Client: The target is the DNA-binding transcriptional regulator Cro from Arsenophonus, possibly just one domain of it: MYKSYVIKYFNSAAALARTLNINRASISTWNEIIPEKRALQIERITAGALTYDPALYIKSPFTQNKSSKTEYCNKETNIGLAKCENF

The starting nanobody, numbered sequentially along the chain, is: QVQLQESGGGLVQPGGSLRLSCAASGDTSHIFTMGWYRQAPGHQRELVAVKIKDFGPHYTESVKGRFTISRDNARKMVYLQMNSLKPEDTAVYYCNAISLYYDDGDLEIYPYWGQGTQVTVSS

Folding the sequences together gives this model.
């Protein structure tokens, strides 16, 4: 589900935030493909006028779990850490 | 709980018109979305039209320009005006309502369905 289409459907990010009972700032942090949980909620709220497309959320075994850990470790480089902390 | 009662189905000739009605009763103060689905024999249930509270209506492509959804919030009613009916519009039509609850700061979403009303378009 695309962020721009959902915001257009609800006329504003503010109206969408009120409907979901979340802060508008949370919506501003969304990528163009919105969080899967929110896509499922919006499909239910709209009775299918906006549809959840599972193809947008297909998870790669190589990408989801290890990319999150790798990305975290890479972000520590700017604070003087040359490697991930010991887990 | 929300109860939904459909009416207005029947047999009509091609090119004819029908108006479906759906009355909501029970805990209706939290209804956010009302709409119509249909299911023909051997087919999946499909969305026809929805009316979401303060937002504009949505229609499936095959009924645009022929069907009109309207909603009377004071009477807790939703209507589907079906014009220029075609044999492919033959189906059981279901009223649907979605209630939103914000208890404990979390959004809770509850769907409700009517029992359905038969629409038959045949010469």
């Amino acid at each position: 589900m695309y962020k721009s289409y959902v915001i257009k459907y609800f006329n504003s990010a503010a109206a969408l935030a009120r409907t979901l009972n979340i802060n508008r700032a949370s919506i501003s942090t969304w990528n163009e493909i919105i969080p899967e949980k929110r896509a499922l909620q919006i499909e239910r709220i709209t009775a299918g006028a906006l549809t959840y497309d599972p193809a947008l959320y297909i998870k790669s075994p190589f990408t989801q779990n290890k990319s999150s850990k790798t990305e975290y470790c890479n972000k520590e480089t700017n604070i003087g850490l040359a490697k991930c902390e010991n887990f | 709980q929300v109860q939904l009662q459909e009416s207005g189905g029947g047999l009509v000739q091609p090119g004819g018109s029908l108006r479906l009605s759906c009355a909501a009763s029970g805990d209706t103060s939290h209804i956010f979305t009302m709409g119509w689905y249909r299911q023909a024999p051997g087919h999946q249930r499909e969305l026809v039209a929805v009316k979401i509270k303060d937002f504009g209506p949505h229609y499936t492509e095959s009924v645009k320009g022929r069907f009109t959804i309207s909603r009377d919030n004071a009477r807790k009613m939703v209507y589907l005006q079906m014009n220029s009916l075609k044999p492919e519009d033959t189906a059981v039509y279901y009223c649907n309502a979605i209630s939103l609850y914000y208890d404990d700061g979390d959004l809770e979403i509850y769907p409700y369905w009517g029992q359905g009303t038969q629409v038959t378009v045949s010469s």

Consultant: All structures and outcomes here are computed predictions rather than laboratory measurements.

Client: The first mutation is V50N, in the nanobody's CDR2. The valine only grazes target Y9, T46, A47 and A49. What happens?

Consultant: The variant ranks about level with the starting design, which remains the parent, the design each new variant is made from and compared with. N50 forms a hydrogen bond to target Y9, while binder I52 loses touch with target T46. The gain and loss may cancel.

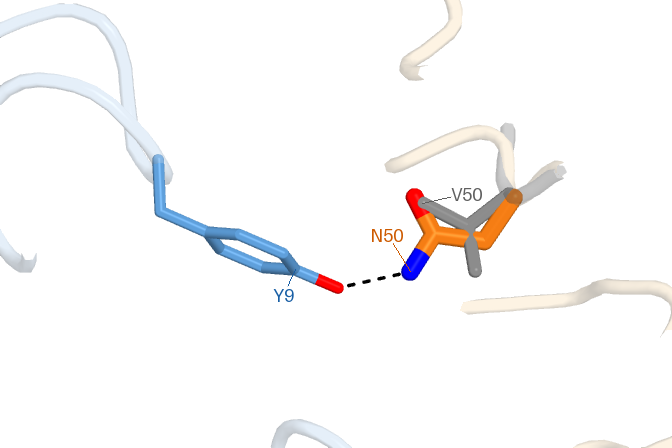
V50N beside target Y9, with the old binder laid onto the new pose, the old side chain in gray, the new in orange and the target in blue. Only one of the repeated predictions is pictured each time, with dashes for its possible hydrogen bonds; the discussion ignores those that don't recur across predictions.

Client: What about F32Y in CDR1? The phenylalanine rests against target T19 and I45.

Consultant: The ranking hardly moves, so F32 stays. Tyrosine keeps those contacts, reaches target F10 and hydrogen-bonds to T19. The shared aromatic ring probably does the useful work, since a new hydrogen bond often just replaces one to water.

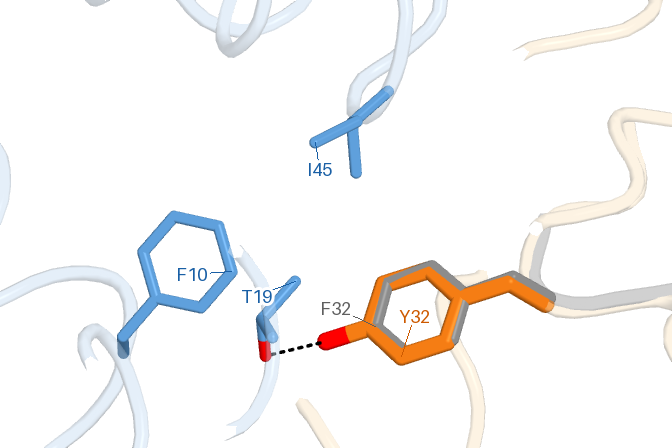
F32Y with target F10, T19 and I45.

Client: Next is I52P in CDR2, where isoleucine lies against target Y9 and T46.

Consultant: This variant ranks higher and becomes the parent. The pose shifts, and P52 touches Y9 but not T46. Proline restricts the backbone, so it may hold the loop in a shape that suits the target.

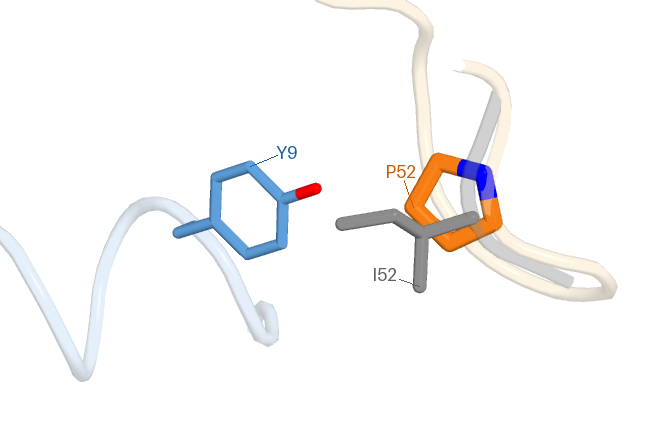
I52P near target Y9, with the old binder laid onto the new pose.

Client: And P111D? That CDR3 proline has no lasting contact with the target.

Consultant: It ranks lower, so P111 is kept. D111 makes a salt bridge with target R44, but binder I98 comes away from target A47, and the backbone of binder G105 loses its hydrogen bond to target N21. The proline may support the shape of CDR3, which could matter more than the added charge pair.

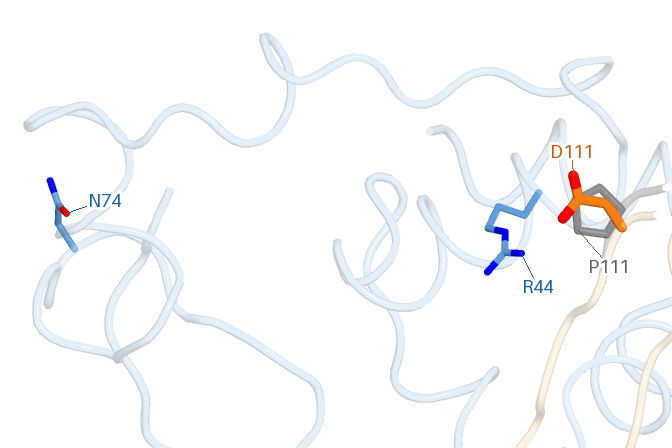
P111D with target R44 and N74.

Client: K53G removes a CDR2 lysine that also has no steady hold on the target. How does it fare?

Consultant: It ranks higher, and the parent now carries I52P and K53G. G53 makes no persistent contact either, but nearby binder residues settle in: V50 against target A47, P52 against T46 and F55 against Y9. Meanwhile binder F32 leaves target F10, and framework Y37 loses its packing and hydrogen bond with target A47. Glycine may allow a backbone turn that seats CDR2 better.

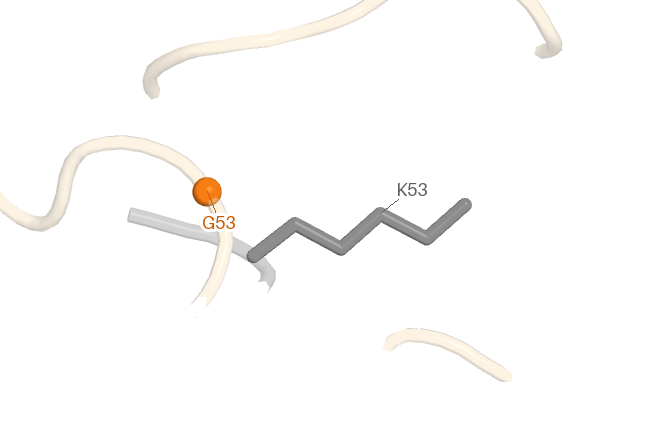
K53G, with no target residue near enough to be drawn.

Client: Now G56D in CDR2 with I98T in CDR3. The backbone of G56 hydrogen-bonds to target Y9, and I98 brushes target R44, I45 and A47.

Consultant: Together they rank lower and are dropped. D56 loses the bond to Y9, and T98 only skims R44 and A47. Binder Y37 and I109 regain hydrogen bonds to target A47 and R44 respectively, apparently without compensating. The lost Y9 bond or the smaller, more polar residue at 98 could be responsible.

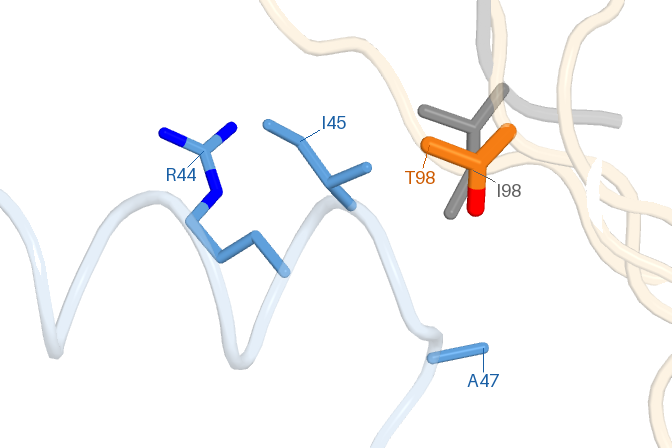
I98T with target R44, I45 and A47.

Client: What if P52L is paired with G56A? The proline sits against target T46, and the glycine has that bond to target Y9.

Consultant: The pair ranks lower than the parent. L52 spreads across target Y9, F10, I45 and T46, and framework Y37 and L47 engage target A47 and A49. However, A56 loses the Y9 bond, while binder V50 and F55 lose their contacts with target A47 and Y9. CDR2 seems to sit less well, though either mutation could be the cause.

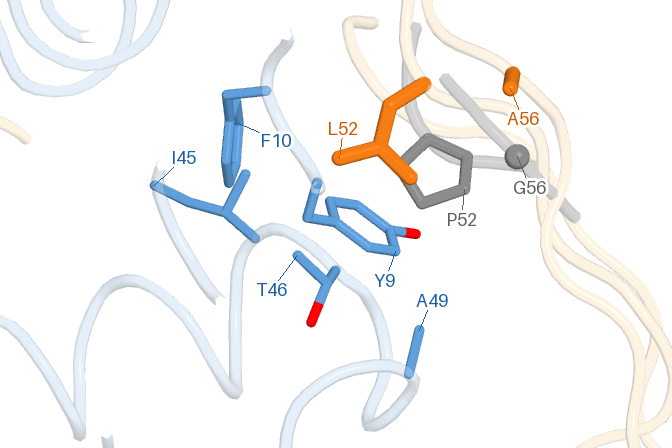
P52L and G56A with target Y9, F10, I45, T46 and A49.

Client: P52I alone puts the original isoleucine back in place of the proline touching target T46. Does that matter with G53 present?

Consultant: It does: the variant ranks lower, and proline stays. I52 still touches T46, and the framework gains contacts with target A47 and A49. But binder V50 leaves target A47, and both F55 and G56 let go of target Y9. This supports the idea that proline helps by positioning its neighbors.

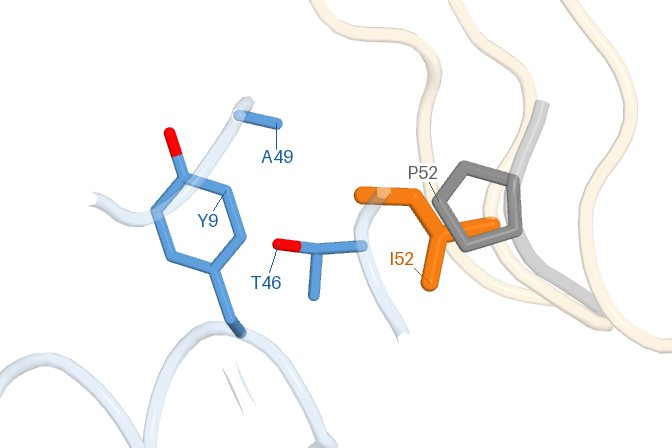
P52I with target Y9, T46 and A49.

Client: T33Y is in CDR1, where the threonine hydrogen-bonds to the backbone of target I45. What does that give?

Consultant: A far lower ranking. Y33 leans on target I45 and A47, but the hydrogen bond is gone, as are the contacts of binder P52 with target T46 and binder L100 with I45. Binder D106 gains a salt bridge to target K37, and binder L107 reaches Q41, without rescuing it. Tyrosine's hydroxyl probably sits too far out to stand in for threonine's.

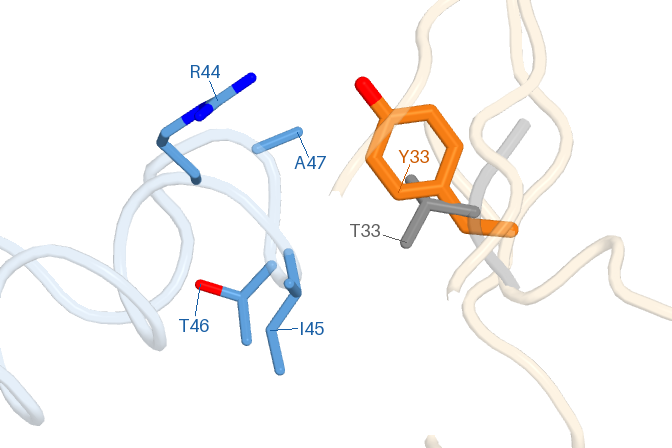
T33Y with target R44, I45, T46 and A47.

Client: How about V50I with I98M? In the parent, V50 contacts target A47, and I98 lightly touches target R44, I45 and A47.

Consultant: This combination ranks lower and isn't kept. I50 holds on to A47, and M98 settles against I45. Binder F55, Y102 and D106 gain contacts with target A15, L20 and K37 respectively, while binder L107 loses L20. These contacts don't explain the drop, and the two mutations can't be separated.

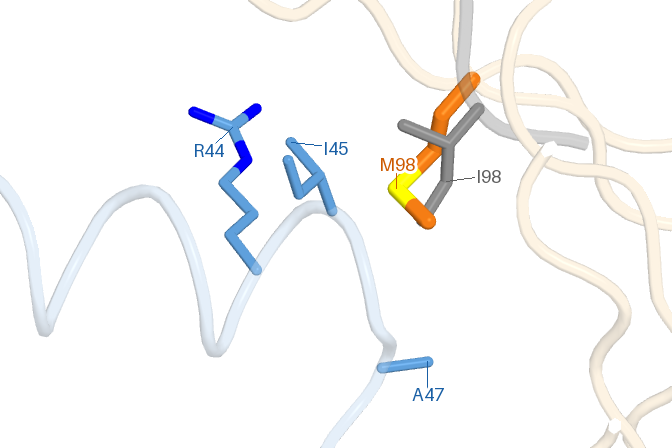
I98M with target R44, I45 and A47.

Client: T33M puts a flexible side chain in place of the threonine bonded to the target's I45 backbone. And the result?

Consultant: It ranks far lower. M33 touches target A47 but has no hydroxyl to make that bond. Framework contacts with target A47 and A49 return, while binder V50, P52 and F55 lose target A47, T46 and Y9 respectively. Together with tyrosine, this suggests that position 33 needs a short hydrogen-bonding side chain.

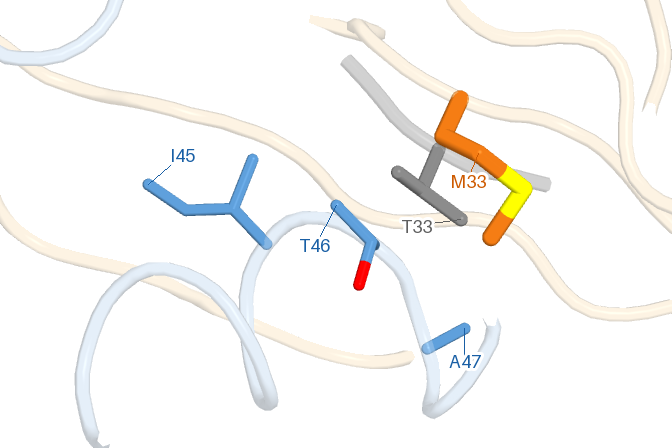
T33M with target I45, T46 and A47.

Client: Then there is P52H with F55W, both in CDR2. P52 meets target T46, and F55 lies against target Y9 and F10.

Consultant: That variant falls far lower in the ranking. Its placement on the target is too uncertain to read contacts from. Larger rings might crowd the surface, or the loop might miss its proline, but neither mutation can be singled out.

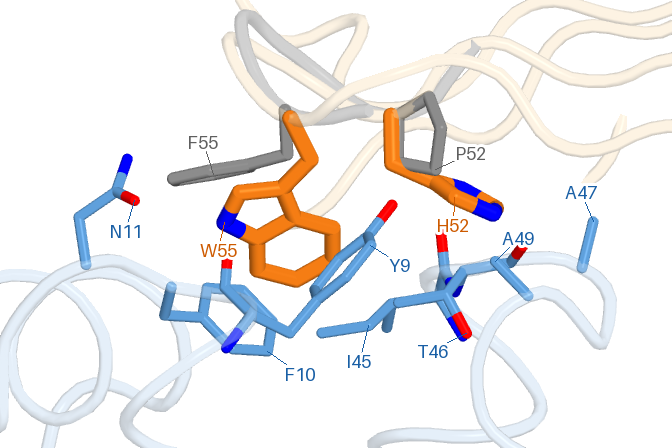
P52H and F55W laid onto the parent's pose, with target Y9, F10, N11, I45, T46, A47 and A49.

Client: What does V50L do on its own, replacing the valine next to target A47?

Consultant: It ranks far lower, and no reliable binding pose emerges. Space may be tight here: asparagine, which is close to valine in size, was tolerated in the starting design, whereas both variants with a larger residue rank lower.

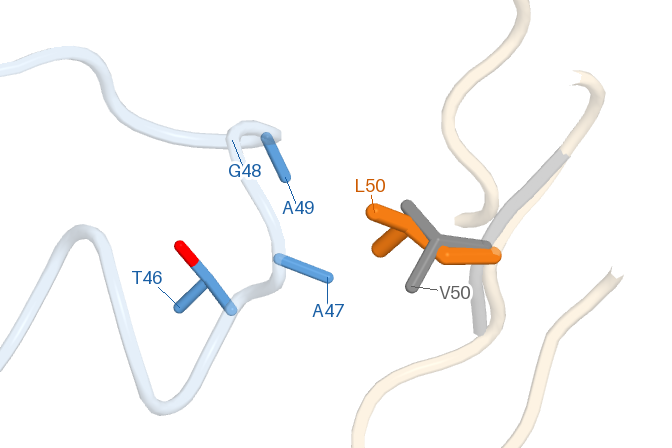
V50L laid onto the parent's pose, with target T46, A47, G48 and A49.

Client: Consider F55I with I109Y. F55 contacts target Y9 and F10, while I109 in CDR3 sits against target R44 and I45.

Consultant: The two together rank far lower, and the predictions can't place the nanobody with confidence. One mutation takes an aromatic ring away from an aromatic patch, and the other adds bulk against a target helix. Either or both could do the damage.

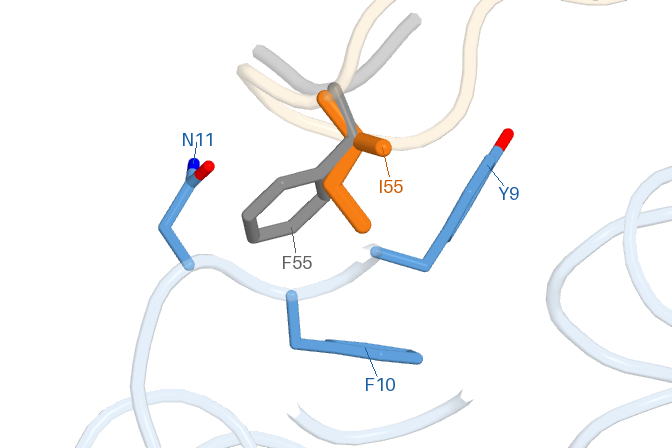
F55I with target Y9, F10 and N11.

Client: And F55A alone, trimming the side chain that meets target Y9 and F10?

Consultant: Far lower is where it ranks, so F55 stays. A55 still touches Y9 but no longer F10, and binder G56 loses its bond to Y9. Binder F32 and P52 pick up target F10 and Y9, and binder I109 bonds to target R44, yet that doesn't make up the loss. As a single mutation, this points to the phenylalanine ring itself, which probably fits the target's aromatic pair closely.

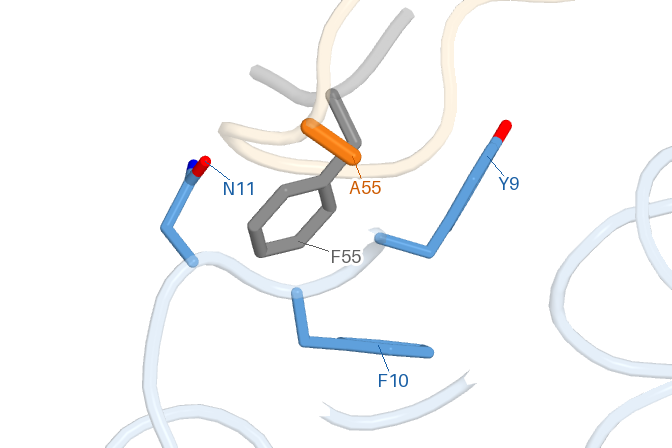
F55A with target Y9, F10 and N11.

Client: What about G56R with D106E? G56 has its backbone bond to target Y9, and D106 in CDR3 makes no consistent contact in the parent.

Consultant: This variant ranks higher and takes over as the parent. R56 keeps the bond to Y9, so that bond doesn't require glycine. E106 forms a salt bridge with target K37, and binder L107 gains contact with target Q41. Glutamate's extra carbon plausibly helps it reach the lysine, but the credit belongs to the pair, since neither appears alone.

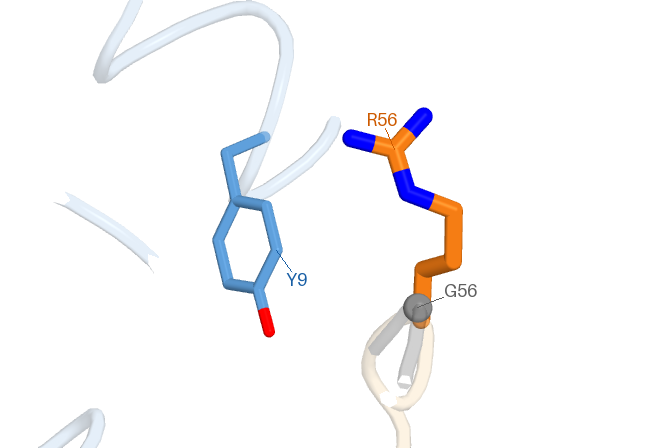
G56R beside target Y9.

Client: T33V comes with L100F in CDR3. T33 bonds to the backbone of target I45, and L100 rests against that same residue.

Consultant: They rank far lower, leaving the parent unchanged, and there is no trustworthy pose to inspect. Valine has threonine's shape without its hydroxyl, so the result fits a need for that hydrogen bond. A bulkier F100 could also crowd I45, so the cause remains uncertain.

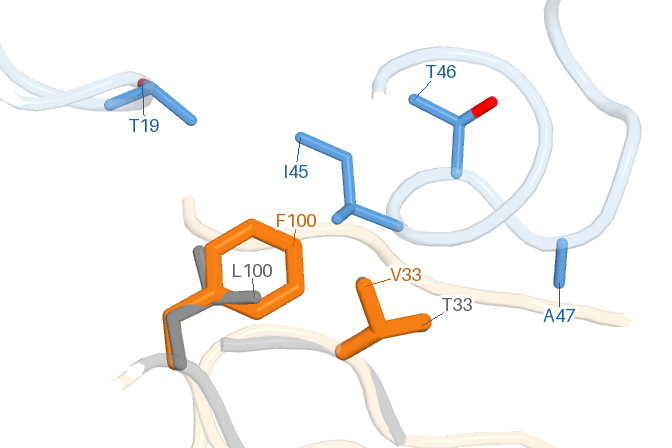
T33V and L100F laid onto the parent's pose, with target T19, I45, T46 and A47.

Client: Which design is best overall?

Consultant: The one carrying I52P, K53G, G56R and D106E. It ranks far higher than the starting design, though its predicted interface is only moderately confident. Its sequence is: QVQLQESGGGLVQPGGSLRLSCAASGDTSHIFTMGWYRQAPGHQRELVAVKPGDFRPHYTESVKGRFTISRDNARKMVYLQMNSLKPEDTAVYYCNAISLYYDDGELEIYPYWGQGTQVTVSS

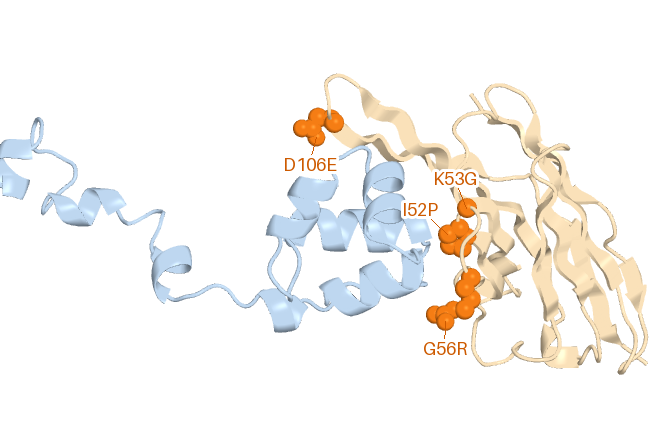
The final complex, with the target in pale blue, the binder in pale orange and side chains that differ from the start as orange spheres.

Client: So what does this target want from a binder?

Consultant: The predictions favor a close fit around target I45. Binder T33 supplies a short hydroxyl side chain to bond with its backbone, and the hydrophobic F32, I98, L100 and I109 surround it. Tyrosine also serves at 32.

In CDR2, they favor phenylalanine at 55 against target Y9 and F10, a backbone hydrogen bond from 56 to Y9, and a compact residue at 50 beside target A47. Proline at 52 and glycine at 53 appear to arrange these contacts.

In CDR3, the favored design has an acidic E106 facing target K37, although that arrives together with R56. Binder Y102 bonds to the backbone of target T19, and L107 covers target L20 and Q41, but no variant tests either position.

The predictions argue against replacing T33 or F55, enlarging position 50, or giving up the prolines at 52 and 111. They also warn against judging a mutation by its new contacts alone, because an added salt bridge or broader packing often comes with losses elsewhere in the interface.